Target, a DUF2249 domain-containing protein from Betaproteobacteria: MTGAGAPGARTWNADDGLHVDVRGLQAPQPLVLILQMVHEVGPHGVLIVHHDRDPLLLYPELVQIGWWAERIPGEPGEVRLRLAAAP

Starting binder, a nanobody (VHH): QVQLQESGGGSVQAGGSLKLSCAASGRTSSIITMGWFRQAPGQDREFVATIFLAGTTYYADSVKGRFTISRDNAKNTGYLQMNSLKPEDTAVYYCAATAPLGRPATTVNYYWGQGTQVTVSS

Folding the sequences together gives this model.
């Protein structure tokens, strides 16, 4: 059995990485989807997260798996993060 | 590629406690979250709690302060301690896990256990 039918994120590829927009999703979906995609893109990938708030609980989970997040410029009302494997 | 097996369900009087266990097997090193959902007869499956690898937890409002989720990564086992149980907690409880799919996913996809019955009587 799967949990099909839940609202989902939007994704697209761009020159700066794979984008995932989790705005409007309820906890814990943003965290789950971001971490799933971190694992899917692999250690050489870059993930650009579009969030409606600063996801404070994401950062310890990223550290646990050897990843780093950098706040980058986004649209008004948007928190945009660049995720990549830590050096 | 992940299989989940629940245990610890049963019958208890209101105000009592139960502890559920969920043993994971298969490709357990790829598990991102372990969690629990529940389903009462005639109702949709309802989120209860989830725990992430670094220990981040989320709870449904209806169980906050009464239920505690934990995991033992060495045993590949998750736990749900349920205290101060109420008749409305009566349901089949399903363990759920998330793991990578091998491609980017836009929705959360769960591996499910078979379920364990919890019955809380007045």
């Amino acid at each position: 059995m799967t949990g099909a039918g839940a609202p989902g994120a939007r994704t697209w590829n761009a020159d700066d990485g794979l984008h995932v927009d989790v705005r409007g999703l309820q906890a814990p979906q943003p965290l789950v989807l971001i971490l799933q995609m971190v694992h899917e893109v692999g250690p050489h990938g870059v993930l650009i997260v579009h969030h409606d708030r600063d996801p404070l609980l994401l950062y310890p989970e990223l550290v646990q798996i050897g990843w780093w997040a950098e706040r980058i410029p986004g649209e008004p009302g948007e928190v945009r993060l660049r995720l990549a494997a830590a050096p | 590629q992940v299989q989940l097996q629940e245990s610890g369900g049963g019958s208890v009087q209101a105000g009592g406690s139960l502890k559920l266990s969920c043993a994971a097997s298969g490709r357990t090193s790829s598990i991102i979250t372990m969690g629990w959902f529940r389903q009462a007869p005639g109702q949709d499956r309802e989120f209860v709690a989830t725990i992430f690898l670094a220990g981040t937890t989320y709870y449904a409002d209806s169980v906050k302060g009464r239920f505690t989720i934990s995991r033992d990564n060495a045993k590949n086992t998750g736990y749900l301690q349920m205290n101060s149980l109420k008749p409305e907690d009566t349901a089949v409880y399903y363990c759920a896990a998330t793991a990578p799919l091998g491609r980017p996913a836009t929705t959360v996809n769960y591996y499910w256990g078979q379920g364990t019955q919890v019955t809380v009587s007045s």

The site is mainly helical, running across target Gln29 to Val41 and Leu57 to Gln64, with strand residues Thr11 and Leu18 and nearby loops. Numbering is sequential along each chain, without an antibody scheme. All structures and binding outcomes here are computed, not measured. Replacements are always in the binder, and each variant is compared with the incumbent, the best design so far.

What does Thr56Asp/Pro104Tyr/Val108Asp do? Thr56 in CDR2 touches target Leu57 and hydrogen-bonds to Glu61. In CDR3, Pro104 meets target Leu18, and Val108 meets Gln29, Val32 and Leu33. The variant ranks far worse and cannot be placed reliably. Plausibly, one aspartate repels target Glu61 while the other brings charge into a greasy patch.

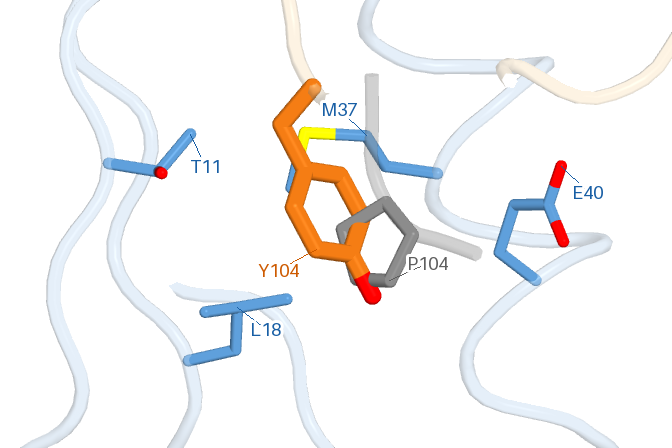
Pro104Tyr overlaid on the earlier pose near target Leu18 and Glu40, with the old side chain gray, the new one orange and target residues blue. In every panel, a dashed line is a polar contact in that particular model; the text counts only contacts that most of the models share.

How does Phe52Ser/Leu53Tyr/Thr56Ala fare? In CDR2, Phe52 rests against target Pro28, Leu31, Val32, Leu35 and Glu61. Leu53 touches target Gln64 and bonds through its backbone to Glu61, also Thr56's partner. The predicted loss is large, leaving the binding mode uncertain. Removing Phe52's ring and Thr56's hydroxyl may cost both hydrophobic and polar support.

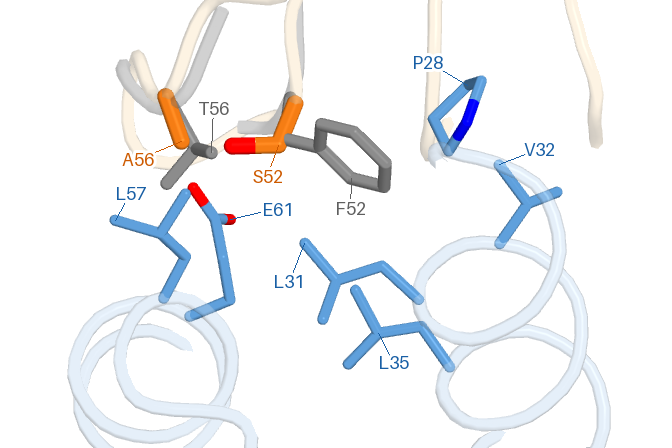
Phe52Ser/Thr56Ala overlaid on the earlier pose near target Leu31, Val32 and Glu61.

What about Pro104Val/Tyr110Arg, in CDR3? Pro104 contacts target Leu18, while Tyr110 only grazes Met1. This variant ranks better and becomes the incumbent. Val104 reaches target Glu40 as well as Leu18, and Arg110 hydrogen-bonds to the backbone of Thr2. Thr107's backbone gains a bond to target Gln36 as Ala99's loses one, and Thr56 loses its bonds to Glu61. A branched side chain and a longer hydrogen-bond donor may each extend the loop's reach.

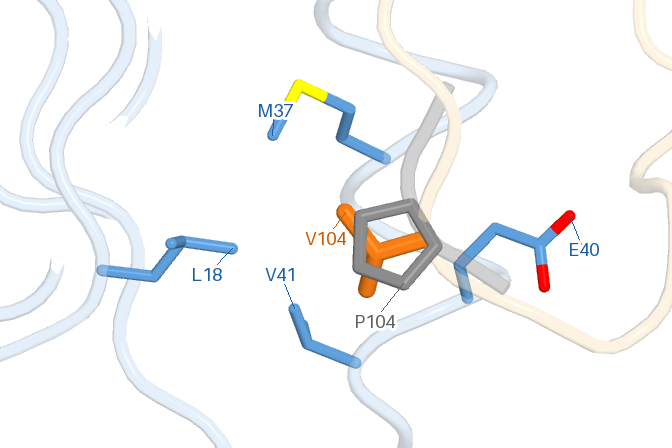
Pro104Val beside target Leu18, Met37, Glu40 and Val41.

Where does Phe52Trp/Pro100Val/Leu101Tyr lead? Phe52 covers the hydrophobic patch around target Leu31. In CDR3, Pro100 touches target His39 and Glu40, and Leu101's backbone bonds to Glu40. The changes are predicted to be very harmful, and no dependable complex emerges. Tryptophan may be too large for the patch, or the loop may need proline's rigidity.

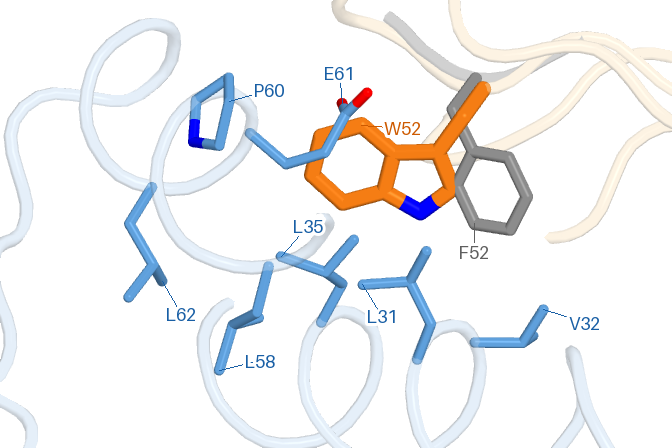
Phe52Trp overlaid on the earlier pose near target Leu31, Val32, Leu35 and Glu61.

How does Phe52Asp/Val104Pro/Thr106Ser compare? Phe52 lies on the same patch, and Val104 touches target Leu18 and Glu40. Thr106 in CDR3 meets target Thr11 and pairs backbone to backbone with Ala9. The variant ranks far worse, with no trustworthy placement. Asp52 is the likeliest cause, since it would bury a negative charge beside target Glu61.

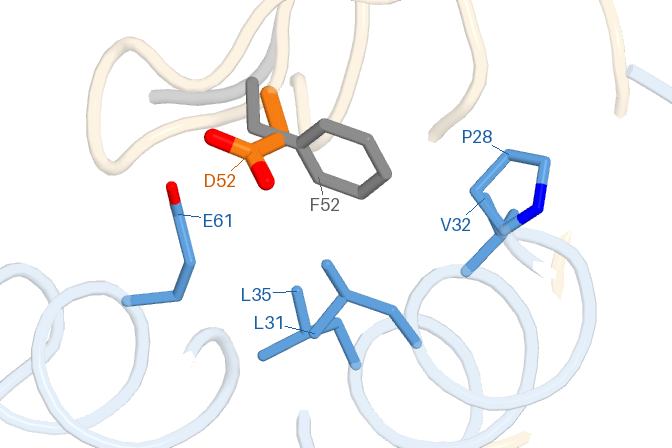
Phe52Asp overlaid on the earlier pose near target Leu31, Val32 and Glu61.

What follows from Ser30Thr/Tyr58Leu/Thr106Pro? Ser30 in CDR1 brushes target His39, Tyr58 in CDR2 touches Pro28, and Thr106 meets Ala9 and Thr11. The result is a predicted gain, and all three are carried forward. Thr30 makes no lasting contact, Leu58 touches target Pro28 and Leu57, and Pro106 keeps the backbone bond to Ala9. Framework Phe47 now meets target Pro28 as Phe52 leaves it, and Thr56 regains its bonds to Glu61. Leucine may suit this nonpolar edge, and proline may steady CDR3.

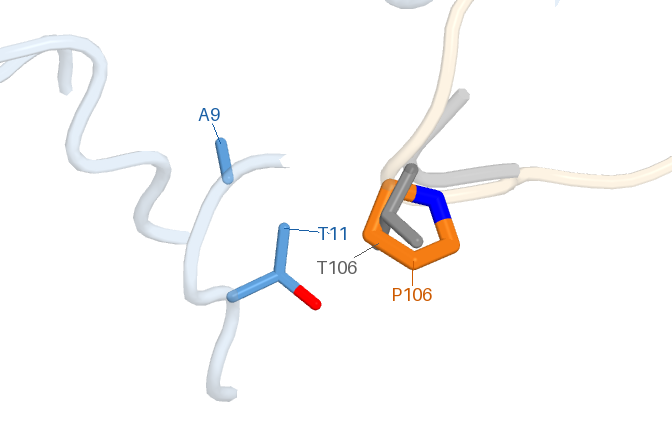
Thr106Pro beside target Ala9 and Thr11.

What happens with Thr107Asn/Asn109Phe? Both original CDR3 residues hydrogen-bond through their backbones to target Gln36. The modelled interaction gets much weaker, and the binder shifts position. Phe109 settles on target Val32, while Asn107 has no consistent partner. Thr98 and Ala99 now bond to target Gln36, but Ile32 leaves Leu35 and Leu53 loses its bond to Glu61. The new hydrophobic contact apparently cannot compensate for the rearrangement.

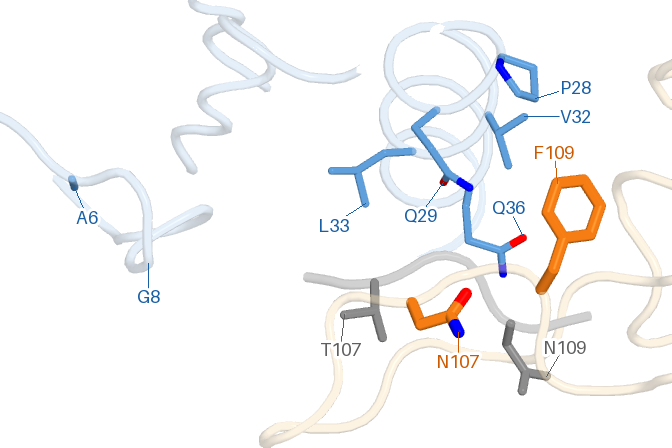
Thr107Asn/Asn109Phe near target Val32, Leu33 and Gln36.

What is the effect of Thr56Ser/Gly102Arg? Thr56 touches target Leu57 and bonds to Glu61, and Gly102 in CDR3 bonds through its backbone to Glu40. A large predicted loss follows, with the complex poorly defined. Serine retains a hydroxyl, so suspicion falls on position 102, where the loop may need glycine's flexibility.

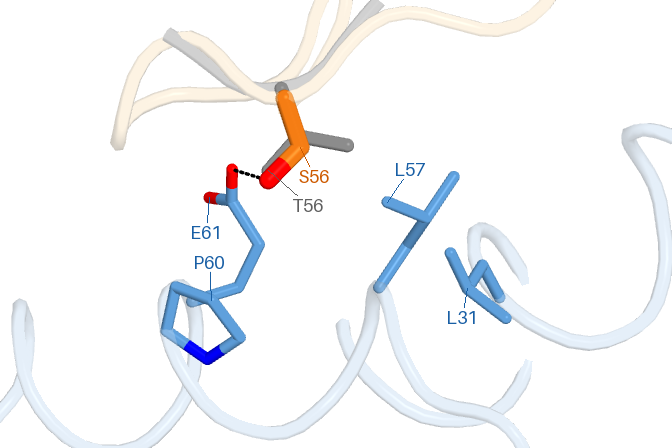
Thr56Ser near target Leu57 and Glu61.

And Leu53Arg/Thr56Ser/Val108Leu? Leu53 and Thr56 both bond to target Glu61, while Val108 sits against Val32 and Leu33. This variant ranks far worse and has no reliable orientation. Leucine may overfill the space at 108, or arginine may disturb CDR2, but the effects cannot be separated.

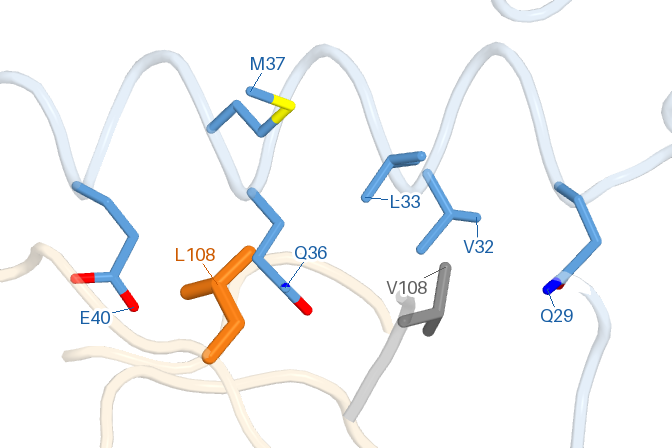
Val108Leu overlaid on the earlier pose near target Val32, Leu33 and Gln36.

What comes of Phe52His/Ala105Tyr/Asn109Leu? Phe52 contacts target Leu31, Val32, Leu35 and Glu61. Ala105 in CDR3 skims target Leu33, Gln36 and Met37, and Asn109's backbone bonds to Gln36. The set is predicted to be very harmful, and its docking is uncertain. Histidine may be too polar for the patch, and tyrosine too bulky at 105.

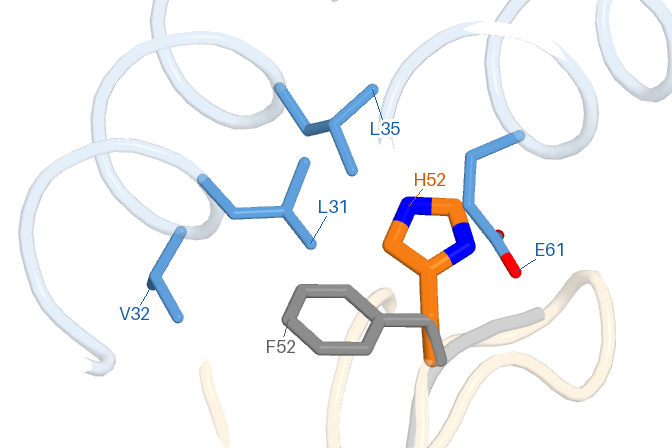
Phe52His overlaid on the earlier pose near target Leu31, Val32 and Leu35.

How does Pro100Asn/Pro106Leu turn out? Pro100 lies against target His39 and Glu40, and Pro106 pairs with the backbone of Ala9. The variant ranks far worse, without a convincing bound arrangement. Proline restricts the backbone, so removing both may leave CDR3 too loose.

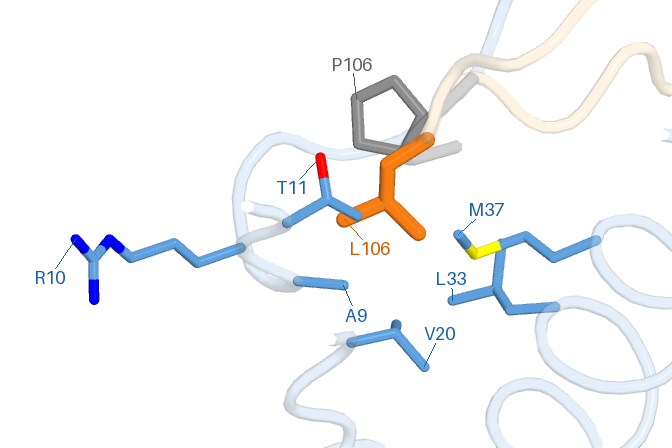
Pro106Leu near target Ala9, Thr11 and Met37.

What does Leu101Gly/Pro106Val bring? The original residues make backbone bonds to target Glu40 and Ala9, respectively. The predicted loss is large, and the binder's position is unresolved. Both new residues could in principle keep those bonds, so a change in loop shape is a plausible cause.

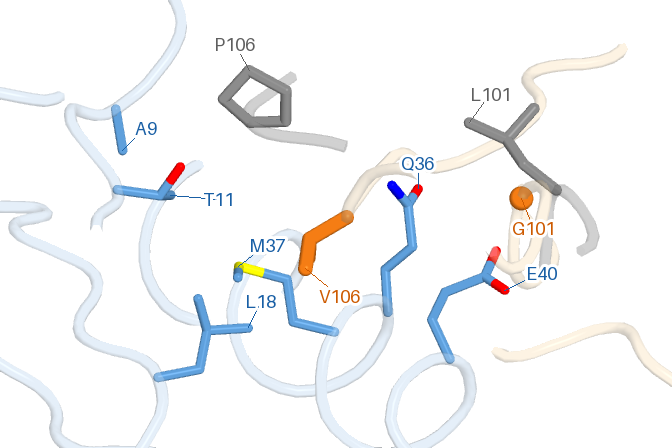
Leu101Gly/Pro106Val overlaid on the earlier pose near target Ala9 and Glu40.

How does Leu53Ile/Ala54Ile/Val108Ala perform? The backbones of Leu53 and Ala54 bond to target Glu61, Ala54 also touches Gln64, and Val108 contacts Val32 and Leu33. The modelled interaction becomes much weaker. Ile54 keeps its bond and meets target Pro60, but Ile53 and Ala108 make only glancing contacts, and Thr56 loses its backbone bond to Glu61. Adjacent isoleucines may distort the turn, while alanine seems too small at 108.

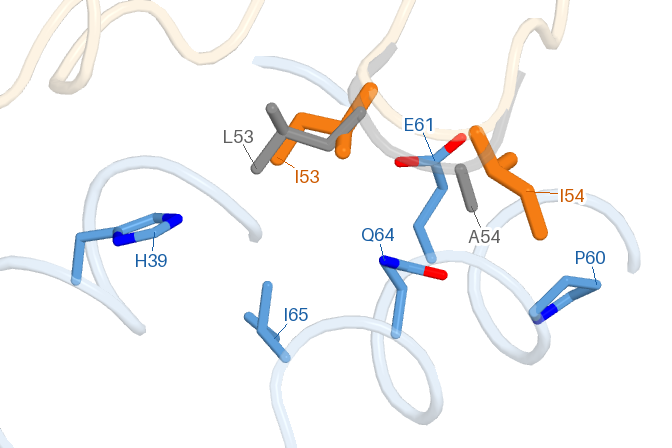
Leu53Ile/Ala54Ile near target Pro60, Glu61 and Gln64.

What about Leu101Gly/Arg103Met? Both original CDR3 residues offer backbone bonds to target Glu40. The pair is predicted to be harmless, ranking about level with the incumbent, which stays. Gly101 preserves its bond, whereas Met103 only brushes target Glu40. Neither original side chain appears essential, which points to Pro106Val in the earlier Leu101Gly/Pro106Val loss.

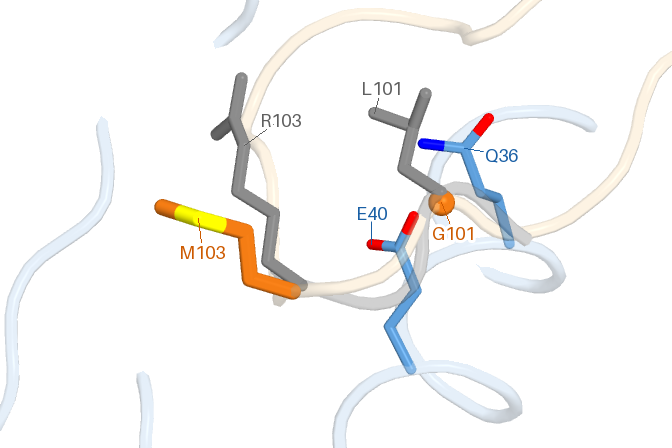
Leu101Gly/Arg103Met near target Gln36 and Glu40.

Where does Thr56Val/Leu101Gly/Arg103Trp land? Thr56 hydrogen-bonds to target Glu61, and the backbones of Leu101 and Arg103 bond to Glu40. It ranks far worse and cannot be positioned with confidence. Since Gly101 is tolerated alongside Met103, the likelier causes are the missing hydroxyl at 56 or tryptophan's bulk.

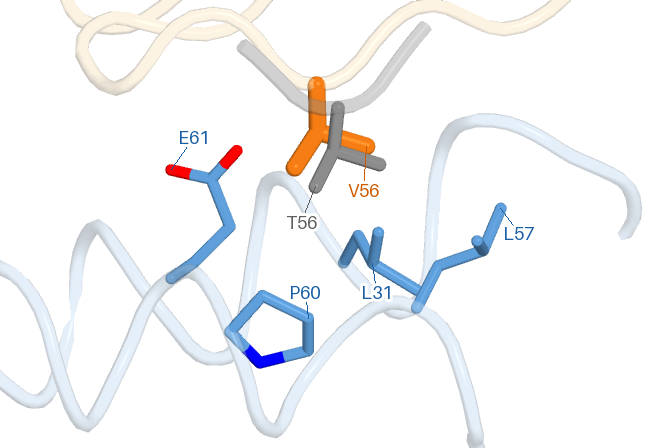
Thr56Val near target Leu57 and Glu61.

What does Thr56Ser/Leu101Arg/Ala105Ser do? Thr56 contacts target Leu57 and Glu61, Leu101's backbone bonds to Glu40, and Ala105 lightly touches Leu33, Gln36 and Met37. The modelled interaction gets stronger, making this the incumbent. Ser56 keeps the bonds to target Glu61, Arg101 keeps the backbone bond to Glu40, and Ser105 adds its own there. That added bond may help, as may a positive charge near the glutamate. The earlier losses involving Ser56 probably arise from the accompanying replacements.

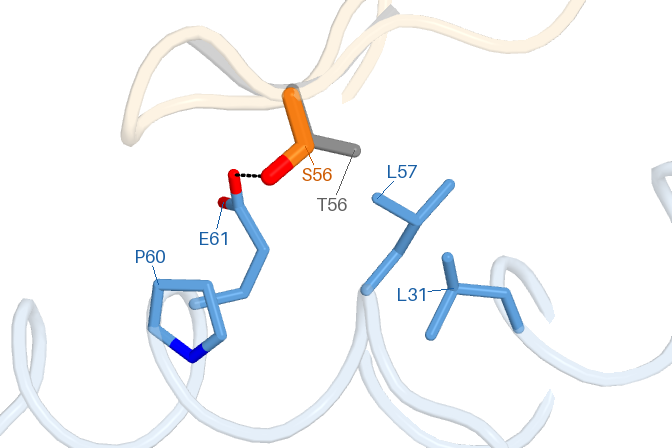
Thr56Ser beside target Leu31, Leu57, Pro60 and Glu61.

How does Ile32Leu/Ser105Thr/Pro106Leu compare? Ile32 in CDR1 touches target Leu35, Gln36 and His39, while Ser105 and Pro106 make backbone bonds to Glu40 and Ala9. The variant ranks worse. Thr105 keeps its bond and adds one to target Gln36, but Leu32 loses Leu35, and Leu106 trades the Ala9 bond for contact with Thr11. The lost contacts seem to outweigh the new ones.

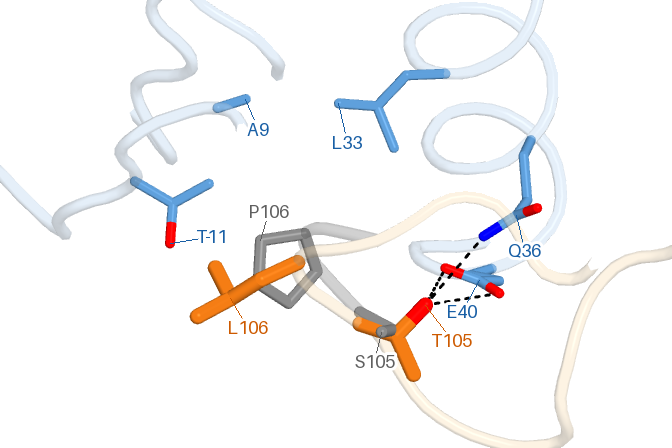
Ser105Thr/Pro106Leu near target Ala9, Thr11, Gln36 and Glu40.

What results from Ile32His/Ala99Ser? Ile32 leans on target Leu35, Gln36 and His39, and Ala99 in CDR3 grazes Gln36. The pair is predicted to be very harmful, leaving no credible binding mode. A polar ring may fit poorly where isoleucine meets target Leu35, though serine could also contribute.

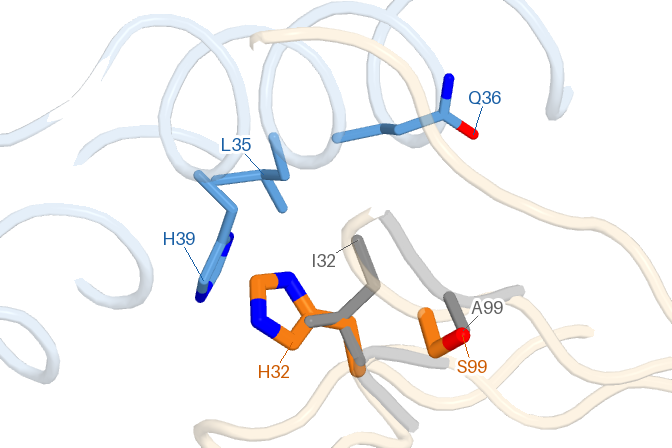
Ile32His/Ala99Ser overlaid on the earlier pose near target Leu35, Gln36 and His39.

What is the effect of Ala54Leu/Val104Pro/Ser105Val? Ala54 bonds to target Glu61 and touches Gln64, Val104 contacts Leu18, Glu40 and Val41, and Ser105 bonds to Glu40. The predicted loss is large. Pro104 retains valine's partners, but Leu54 and Ser56 lose their backbone bonds to target Glu61, and Val105 loses the bond to Glu40. Larger side chains at 54 and 105 may push the loops away from the glutamates.

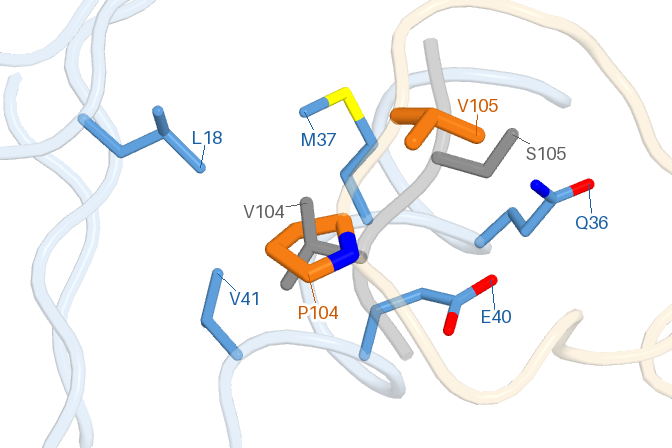
Val104Pro/Ser105Val near target Leu18, Gln36, Glu40 and Val41.

The best design overall is the Thr56Ser/Leu101Arg/Ala105Ser variant, which also inherits Pro104Val/Tyr110Arg and Ser30Thr/Tyr58Leu/Thr106Pro. It ranks far better than the start, and its interface is predicted with confidence.

Final sequence: QVQLQESGGGSVQAGGSLKLSCAASGRTSTIITMGWFRQAPGQDREFVATIFLAGSTLYADSVKGRFTISRDNAKNTGYLQMNSLKPEDTAVYYCAATAPRGRVSPTVNRYWGQGTQVTVSS

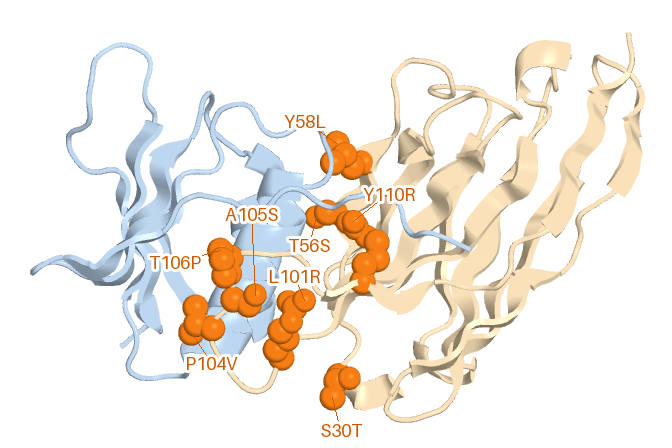
The final complex, with the target pale blue, the binder pale orange and side chains that differ from the start as orange spheres.

What does this target want from a binder? The predictions favor hydrophobic cover for its helical face: binder Phe52 over target Leu31, Val32 and Leu35, Ile32 against Leu35, Val108 against Val32 and Leu33, and Val104 against Leu18 and Val41. Binder Leu58 and framework Phe37 and Phe47 gather around target Pro28.

They also favor loops that present their backbones to polar target residues. Target Glu61 takes bonds from binder positions 53, 54 and 56, best served by leucine, a small alanine and a hydroxyl-bearing serine or threonine. Target Glu40 bonds to positions 101 and 105, Gln36 to 107 and 109, and Ala9 to 106. Prolines at 100 and 106, glycine at 102 and a small residue at 105 appear to support this shape, while position 101 accepts varied side chains.

The predictions argue against replacing Phe52, putting acidic residues near target Glu61 or the hydrophobic face, enlarging Ala54, and resizing Val108. Because every variant combines replacements, these preferences for single positions remain inferences.